Designing an antibody Fv against a nucleotidyl transferase domain

A surface that mixes exposed hydrophobic groups with charged ones poses a chemical problem: a binder must cover the former without stripping the latter of water and leaving them unpaired. Here two helices and their adjoining loops place tryptophan, methionine and isoleucine among acidic and basic side chains. The target is a polymerase nucleotidyl transferase domain-containing protein from Eubacteriales.

Target sequence: MPQTSNRVNEIVRQYLSALSQNGVPIQAAYLFGSQAKGTAGPYSDIDLIVISKAFKDMPQWRRWEILGDALAEVMEPIEVRGYTPEEIDQAQKQRAGFLYEILSGPETVEYRL

Starting Fv: VH: QVQLQESGAEVMKPGASVKISCKATGYTLTYRAFEWMKQRPGGGLEYIGEIFPELDRTYYNEKFKGKATFTADTSSNTAYMQLSSLTSEDSAVYYCARTERGETYWGQGTTLTVSS VL: DIELTQSPATLSVTPGDSVSLSCRASQSVEGFLHWYQQKSHEPPRLLIKYASRLASGIPSRFSGSGSGTDFTLSINSVETEDFGMYFCGQKYDYTITFGGGTKLEIK

Computed backbone of the complex, before any changes:
Amino acid sequence: MPQTSNRVNEIVRQYLSALSQNGVPIQAAYLFGSQAKGTAGPYSDIDLIVISKAFKDMPQWRRWEILGDALAEVMEPIEVRGYTPEEIDQAQKQRAGFLYEILSGPETVEYRL
Amino acid sequence: QVQLQESGAEVMKPGASVKISCKATGYTLTYRAFEWMKQRPGGGLEYIGEIFPELDRTYYNEKFKGKATFTADTSSNTAYMQLSSLTSEDSAVYYCARTERGETYWGQGTTLTVSS
Amino acid sequence: DIELTQSPATLSVTPGDSVSLSCRASQSVEGFLHWYQQKSHEPPRLLIKYASRLASGIPSRFSGSGSGTDFTLSINSVETEDFGMYFCGQKYDYTITFGGGTKLEIK
């Protein structure tokens, strides 16, 4: 069972809204790590993955810049990474690695817009 | 709220090297790139590349590989671009830029004149 | 590299006119197209980010639209301070590229 607080859910949705306003269509997002497991301390980061087709053929540092620009609209420390739907499909096919473990994690929280 | 201060104008001879600095001051964030651009007289902007000082990562536009070399000093929040083997085609205004909180800040520009 | 083609090269207008500037990309840059203003003897400054969002401190008479390959910057009721060069630039690809610019000048 997810143990994410209402505060964290509000912050995540506010962030995703800001990102969408910058023209990033969001296919899905995933909250993972201590916030998703209910083990977060008072200084724990919010760990987030964003899935967008807009990242297609985009180098990782451009994705970092775009994701970071939206953080200016949220007053909380979010550690965010961006992937394409194709990269997610490839991770599921490989059944190994960071993305696969997050996507298959029983405590991972999914956001759809 | 963020300012980028570049080093002053340079007049150089062909074959020499020059090092241009860009110091960021004000309310700056970490993990941001210093981008470098070239603008020839009457011309458009040309991206040279960028450095992420905290990540020790550089990217160079293929056209400038071997011409430009980036370094940085994180303690002084200063980026450097060295241009080598100068020719008259290197005469231009050189800008650094930095995007923070969705806003892009530009240095005042460094005019380089290479005269034979 | 992704080429950006701006048109027209020059617009001559009277203050109060409304104008539109075009930027066309050689391939899709999605919404990651930005507009910059550069006045004589000054560095560029960010005007519009992400095709349609105003940068901080930019008057609401400026607006941007488009996505993919076709982008427009509009100025409603040009003011004397608006004369200068306008560049589009894309931050989608590994190599950032800029359009050749549109000069907005007084008639």

Residues are numbered sequentially along each chain. All structures are computed, and every statement about binding rests on a prediction of the interface rather than a measurement. Each mutant is built from, and compared with, the best design so far, called the working design.

1. Light-chain R53E ranks far worse. In CDR-L2, R53 hydrogen-bonds to target N22 and forms a salt bridge with target E73. The mutant has no reliable pose, but reversing the charge probably turns that attraction into repulsion.

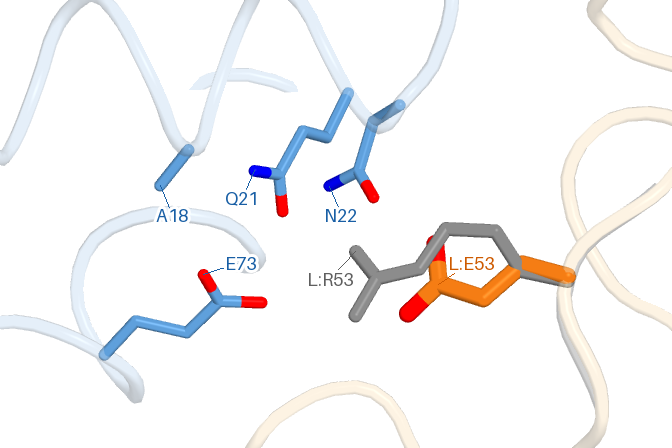
Light-chain R53E overlaid on the earlier pose near target Q21, N22 and E73, with the old side chain gray, the new one orange and target residues blue. These views use one predicted model apiece and draw its polar contacts as dashes; the text follows the consensus of the predictions, so the two can differ.

2. Heavy-chain R32L + G102P with light-chain F32L is predicted to bind much worse. Originally, heavy-chain R32 pairs with target D69, the heavy-chain G102 backbone hydrogen-bonds to it, and light-chain F32 covers target V24, A54, M58 and I66. Leucine has no charge and proline no amide hydrogen, so both links to D69 are at risk. No dependable pose emerges, and the three effects cannot be separated.

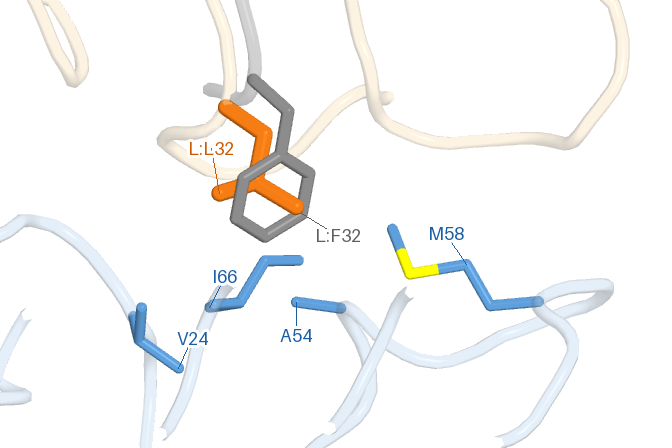
Light-chain F32L with target V24, A54, M58 and I66.

3. With heavy-chain E50Q + G102D and light-chain K91D, predicted affinity is far lower. The mutant cannot be placed with confidence. Glutamine cannot reproduce the heavy-chain E50 salt bridge to target R62, and aspartate at heavy-chain 102 would bring a like charge toward target D69. Light-chain K91 only grazes target R62, though its charge reversal may also contribute.

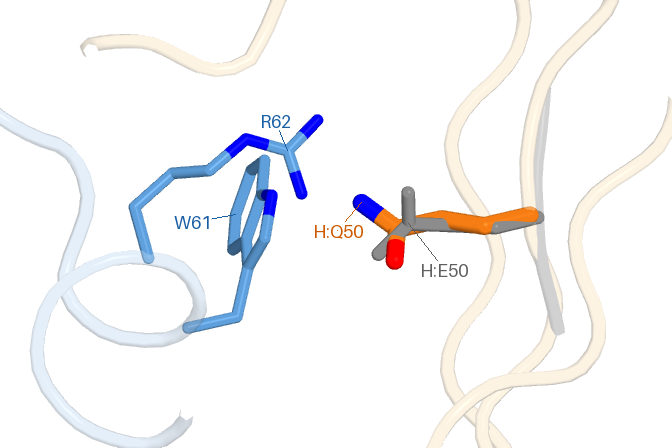
Heavy-chain E50Q overlaid on the earlier pose near target W61 and R62.

4. Light-chain D93Y is predicted to bind much better. This CDR-L3 position keeps its backbone hydrogen bond to target R62, while the new ring lies against target D57. Heavy-chain E50 and T99 gain contacts with target W61 and E65, respectively, although light-chain Y92 loses a hydrogen bond to the target K56 backbone. The gain plausibly combines added packing with removal of a negative charge near D57. This mutant becomes the working design.

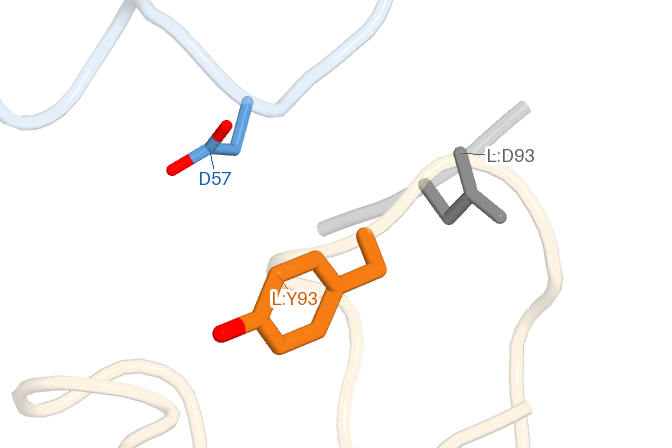
Light-chain D93Y with target D57.

5. For light-chain Y94F, predicted binding is weaker. The ring still meets target M58 and P59, but the contact with target D57 and the backbone hydrogen bond to target R62 disappear. Only a hydroxyl has been removed, so the lost backbone bond suggests a shift in how the loop sits.

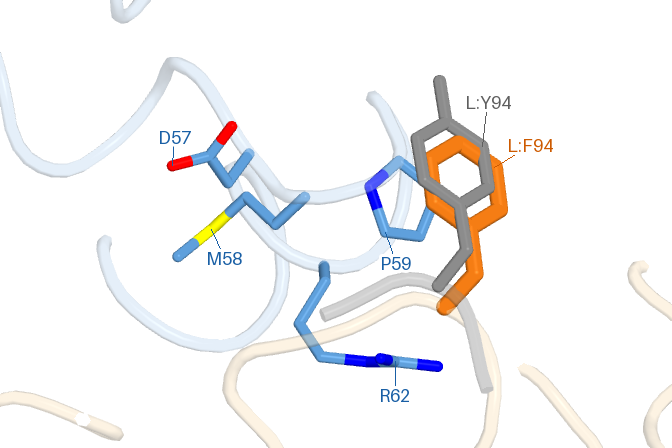
Light-chain Y94F with target D57, M58, P59 and R62.

6. Heavy-chain R32Q with light-chain F32M + R53N ranks far worse. Light-chain M32 reaches target I66 but gives up V24 and A54, while light-chain N53 retains the hydrogen bond to target N22 without the E73 salt bridge. Heavy-chain R32, which in the working design only brushes target W64 and G68, gives way to a glutamine with no stable contact. Any of these losses could matter.

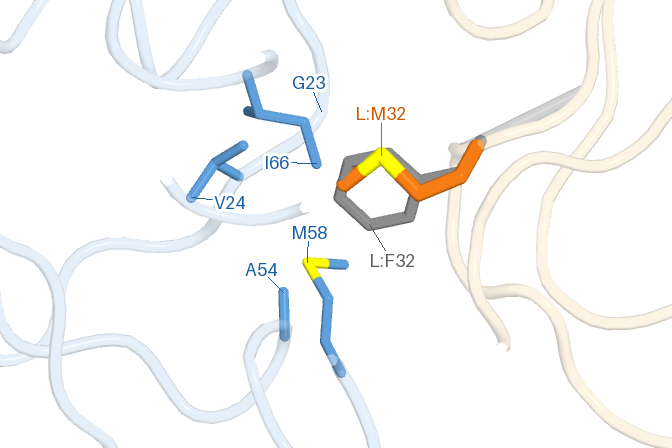
Light-chain F32M with target V24, A54, M58 and I66.

7. Heavy-chain Y59W with light-chain F32L + Y93F is predicted to be deleterious. Heavy-chain 59 leaves target W61, and light-chain L32 retains only target I66. Light-chain F93 touches target M58 instead of D57, and both it and light-chain Y94 lose their backbone bonds to target R62. A new salt bridge from heavy-chain E35 to R62 apparently does not compensate.

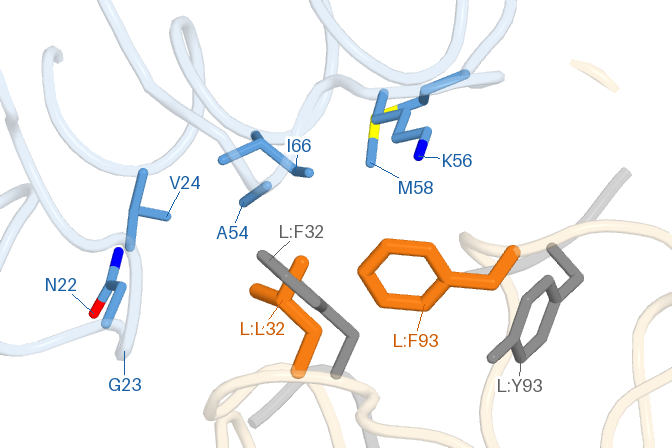
Light-chain F32L + Y93F with target V24, A54, K56, M58 and I66.

8. Heavy-chain R32K lowers predicted affinity. Lysine keeps the charge in CDR-H1 but loses arginine's marginal contacts with target W64 and G68. Packing by heavy-chain E50, F52 and T99 on target W61, W64 and E65 also lapses. The effect may therefore be indirect, with arginine helping to position its neighbors.

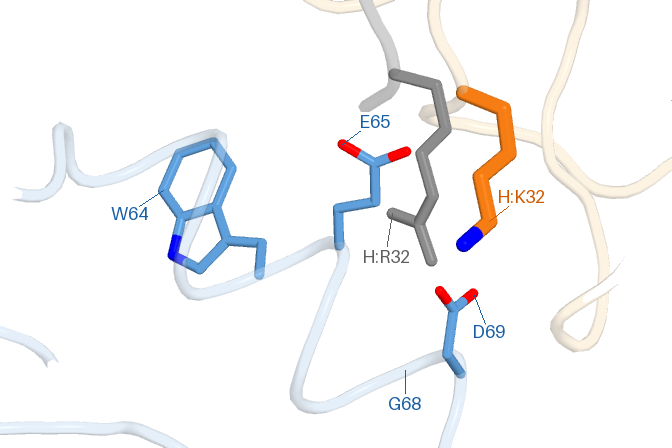
Heavy-chain R32K with target W64, E65, G68 and D69.

9. Light-chain Y93G is predicted to bind worse. The backbone bond to target R62 survives, but the packing against target D57 goes, as does a salt bridge between light-chain K91 and target E65. Glycine is also uncharged, so the tyrosine ring seems to contribute something beyond the absence of aspartate.

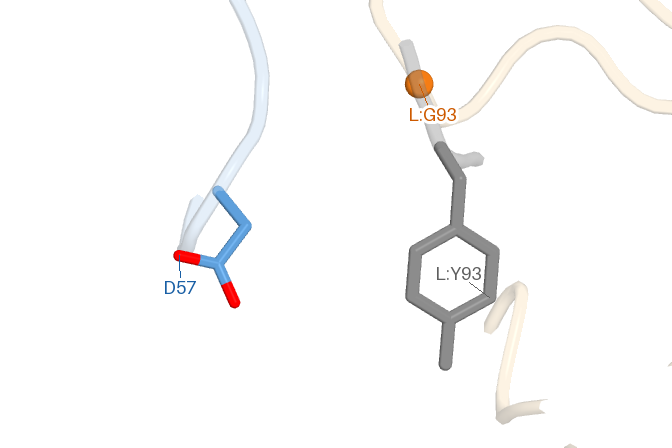
Light-chain Y93G with target D57.

10. Heavy-chain F52W + R57L with light-chain Y92I has higher predicted affinity. In CDR-H2, L57 packs against target W61 where arginine made no lasting contact, and W52 keeps W61 while releasing target W64. Light-chain I92 gives up tyrosine's packing on target A54 and M58 and only skims M58, P59 and R62, while light-chain Y94 gains W61. Better enclosure of the target indole is a reasonable explanation, although no substitution is tested alone. All three enter the working design.

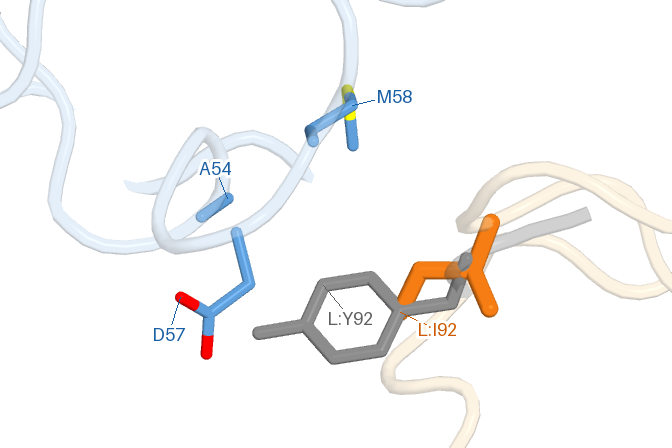
Light-chain Y92I with target A54, D57 and M58.

11. Heavy-chain Y31V is predicted to be neutral. Valine touches target W64, whereas tyrosine had no consistent partner, and heavy-chain R101 picks up target L71 and the V74 backbone. These additional contacts bring no clear advantage, and the working design keeps tyrosine.

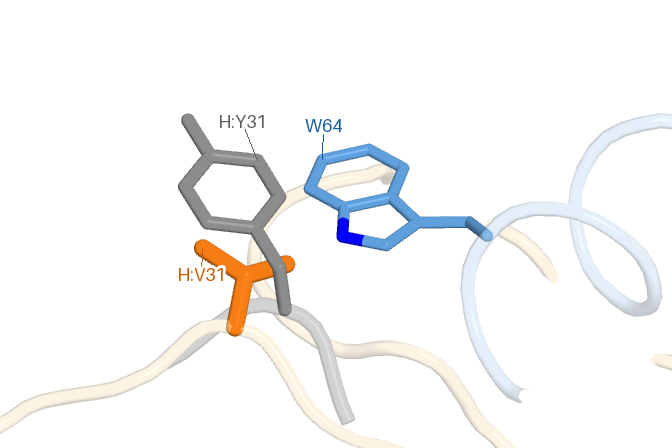
Heavy-chain Y31V with target W64.

12. Predicted binding is far weaker with light-chain Y50I. The CDR-L2 tyrosine rests on target N22 and D69 and hydrogen-bonds to D69. Isoleucine, which lacks both ring and hydroxyl, touches target A72 instead, and the Fv adopts a different pose. The tyrosine thus appears to help fix the binder's orientation.

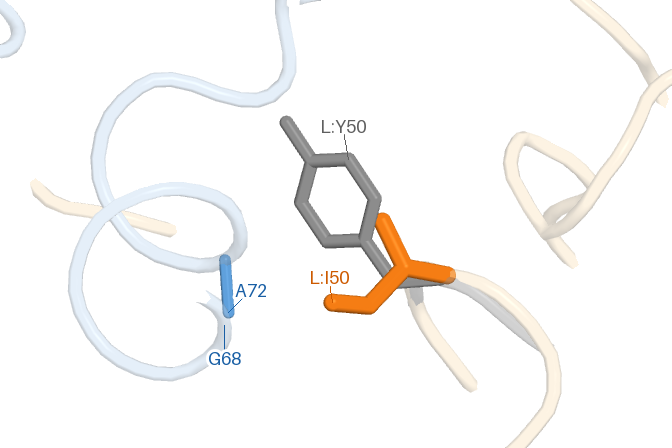
Light-chain Y50I near target G68 and A72, with the old binder overlaid on the new pose.

13. Heavy-chain L57Y with light-chain K91Q + I92F ranks much worse. Glutamine cannot maintain the light-chain K91 salt bridge to target E65, even though it removes a like charge near target R62. The larger rings may also crowd target W61, which heavy-chain L57 contacts, or M58, which light-chain I92 skims. Without a trustworthy pose, these remain possibilities.

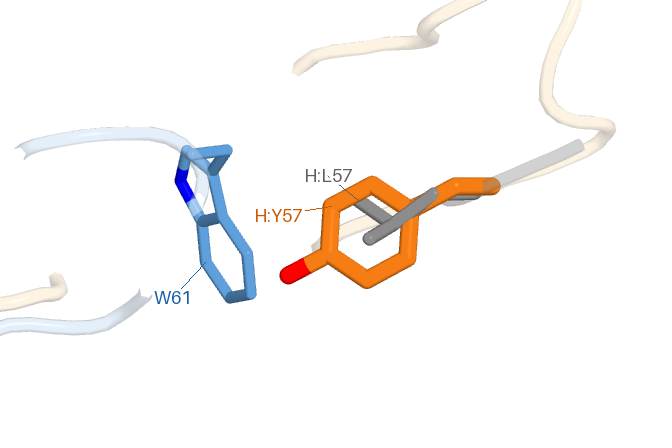
Heavy-chain L57Y overlaid on the earlier pose near target W61.

14. Heavy-chain R101A + G102A with light-chain Y50E is predicted to be strongly deleterious. All three original residues lie near target D69: R101 grazes it, while the G102 backbone and Y50 hydrogen-bond to it. The model finds no convincing pose. Removing a positive charge and adding a negative one beside this aspartate is a likely cause, though the added methyl at heavy-chain 102 could also interfere.

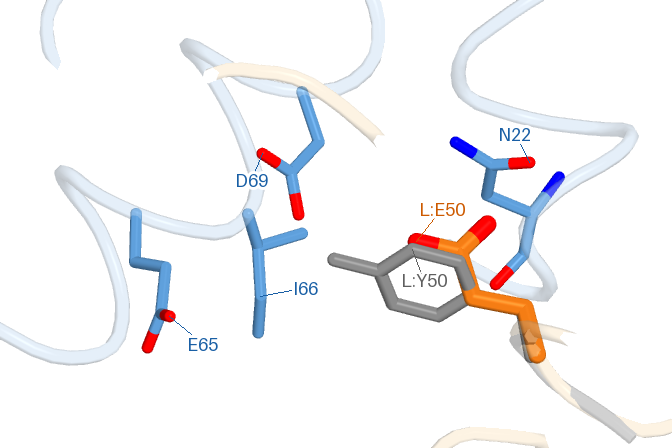
Light-chain Y50E overlaid on the earlier pose near target N22, E65, I66 and D69.

15. Light-chain Y93D, which restores the starting residue, is predicted to bind much worse. The backbone bond to target R62 again persists while the target D57 contact vanishes. The penalty is larger than for glycine, albeit in a different background, consistent with both lost packing and repulsion from D57.

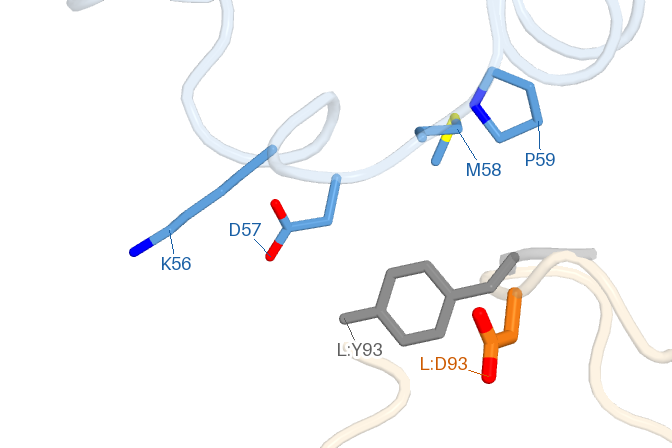
Light-chain Y93D with target K56, D57, M58 and P59.

16. Light-chain E30R + Y94F + I96Y gives far lower predicted affinity. In the working design, E30 contacts target A54, Y94 lies on target P59 and W61, and I96 packs against target R62. Y94F was already unfavorable alone, and a bulky tyrosine may crowd R62. The mutant's pose is too uncertain to apportion the loss.

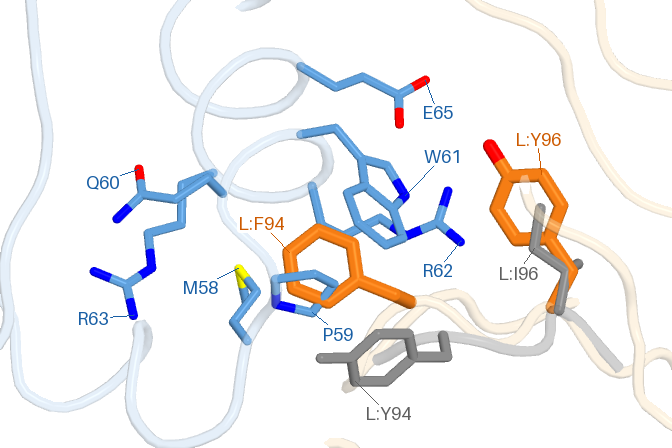
Light-chain Y94F + I96Y overlaid on the earlier pose near target P59, W61, R62 and E65.

17. Light-chain I92D ranks far worse. Isoleucine makes only light contact with target M58, P59 and R62, and the mutant lacks a reliable pose, so contacts explain little. One possibility is that a carboxylate is costly to bury beside M58 and P59, where tyrosine and isoleucine are both accommodated.

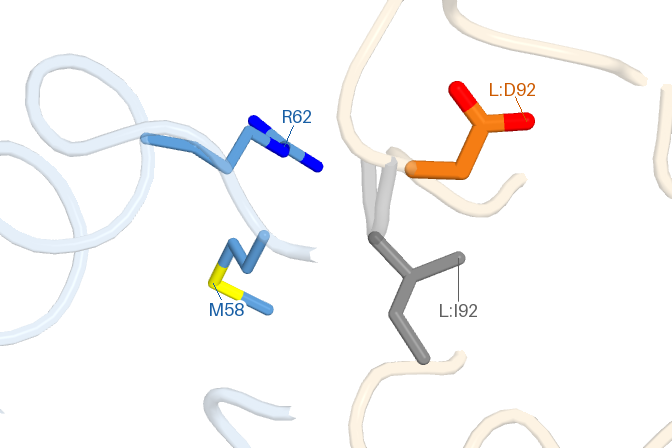
Light-chain I92D with target M58 and R62.

The best design overall is mutant 10, which carries heavy-chain F52W + R57L and light-chain Y92I + D93Y. It ranks far better than the start, and its predicted interface is moderately confident.

Final Fv: VH: QVQLQESGAEVMKPGASVKISCKATGYTLTYRAFEWMKQRPGGGLEYIGEIWPELDLTYYNEKFKGKATFTADTSSNTAYMQLSSLTSEDSAVYYCARTERGETYWGQGTTLTVSS VL: DIELTQSPATLSVTPGDSVSLSCRASQSVEGFLHWYQQKSHEPPRLLIKYASRLASGIPSRFSGSGSGTDFTLSINSVETEDFGMYFCGQKIYYTITFGGGTKLEIK

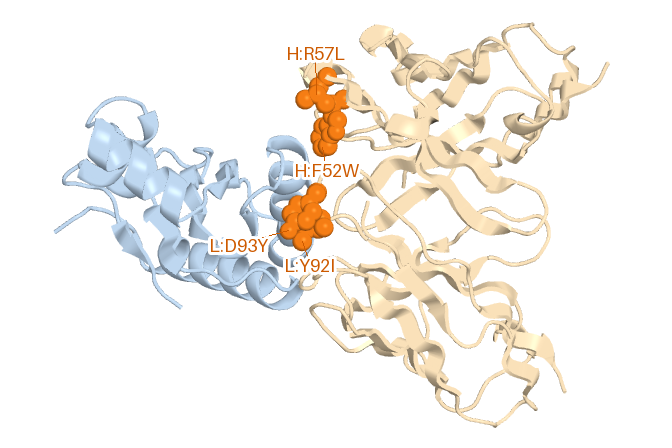
The final complex, with the target pale blue, the binder pale orange and side chains that differ from the start shown as orange spheres.

The predictions favor a binder that surrounds target W61 with hydrophobic side chains, here heavy-chain W52, L57 and Y59 and light-chain Y94, and covers target V24, A54, M58 and I66 with an aromatic ring at light-chain 32. The clearest single-residue preferences are for tyrosine at light-chain 93 against target D57, at light-chain 94 beside target P59, and at light-chain 50 beside target N22 and D69, together with arginine at light-chain 53 opposite target E73. Arginine is also preferred to lysine at heavy-chain 32.

The favored pose pairs heavy-chain E50 with target R62, light-chain K91 with target E65, and the heavy-chain G102 backbone with target D69, although these positions were changed only in combinations. Above all, the predictions argue against acidic residues at light-chain 53, 92 and 93, and against exchanging the contacting tyrosines for side chains that lack their ring or hydroxyl.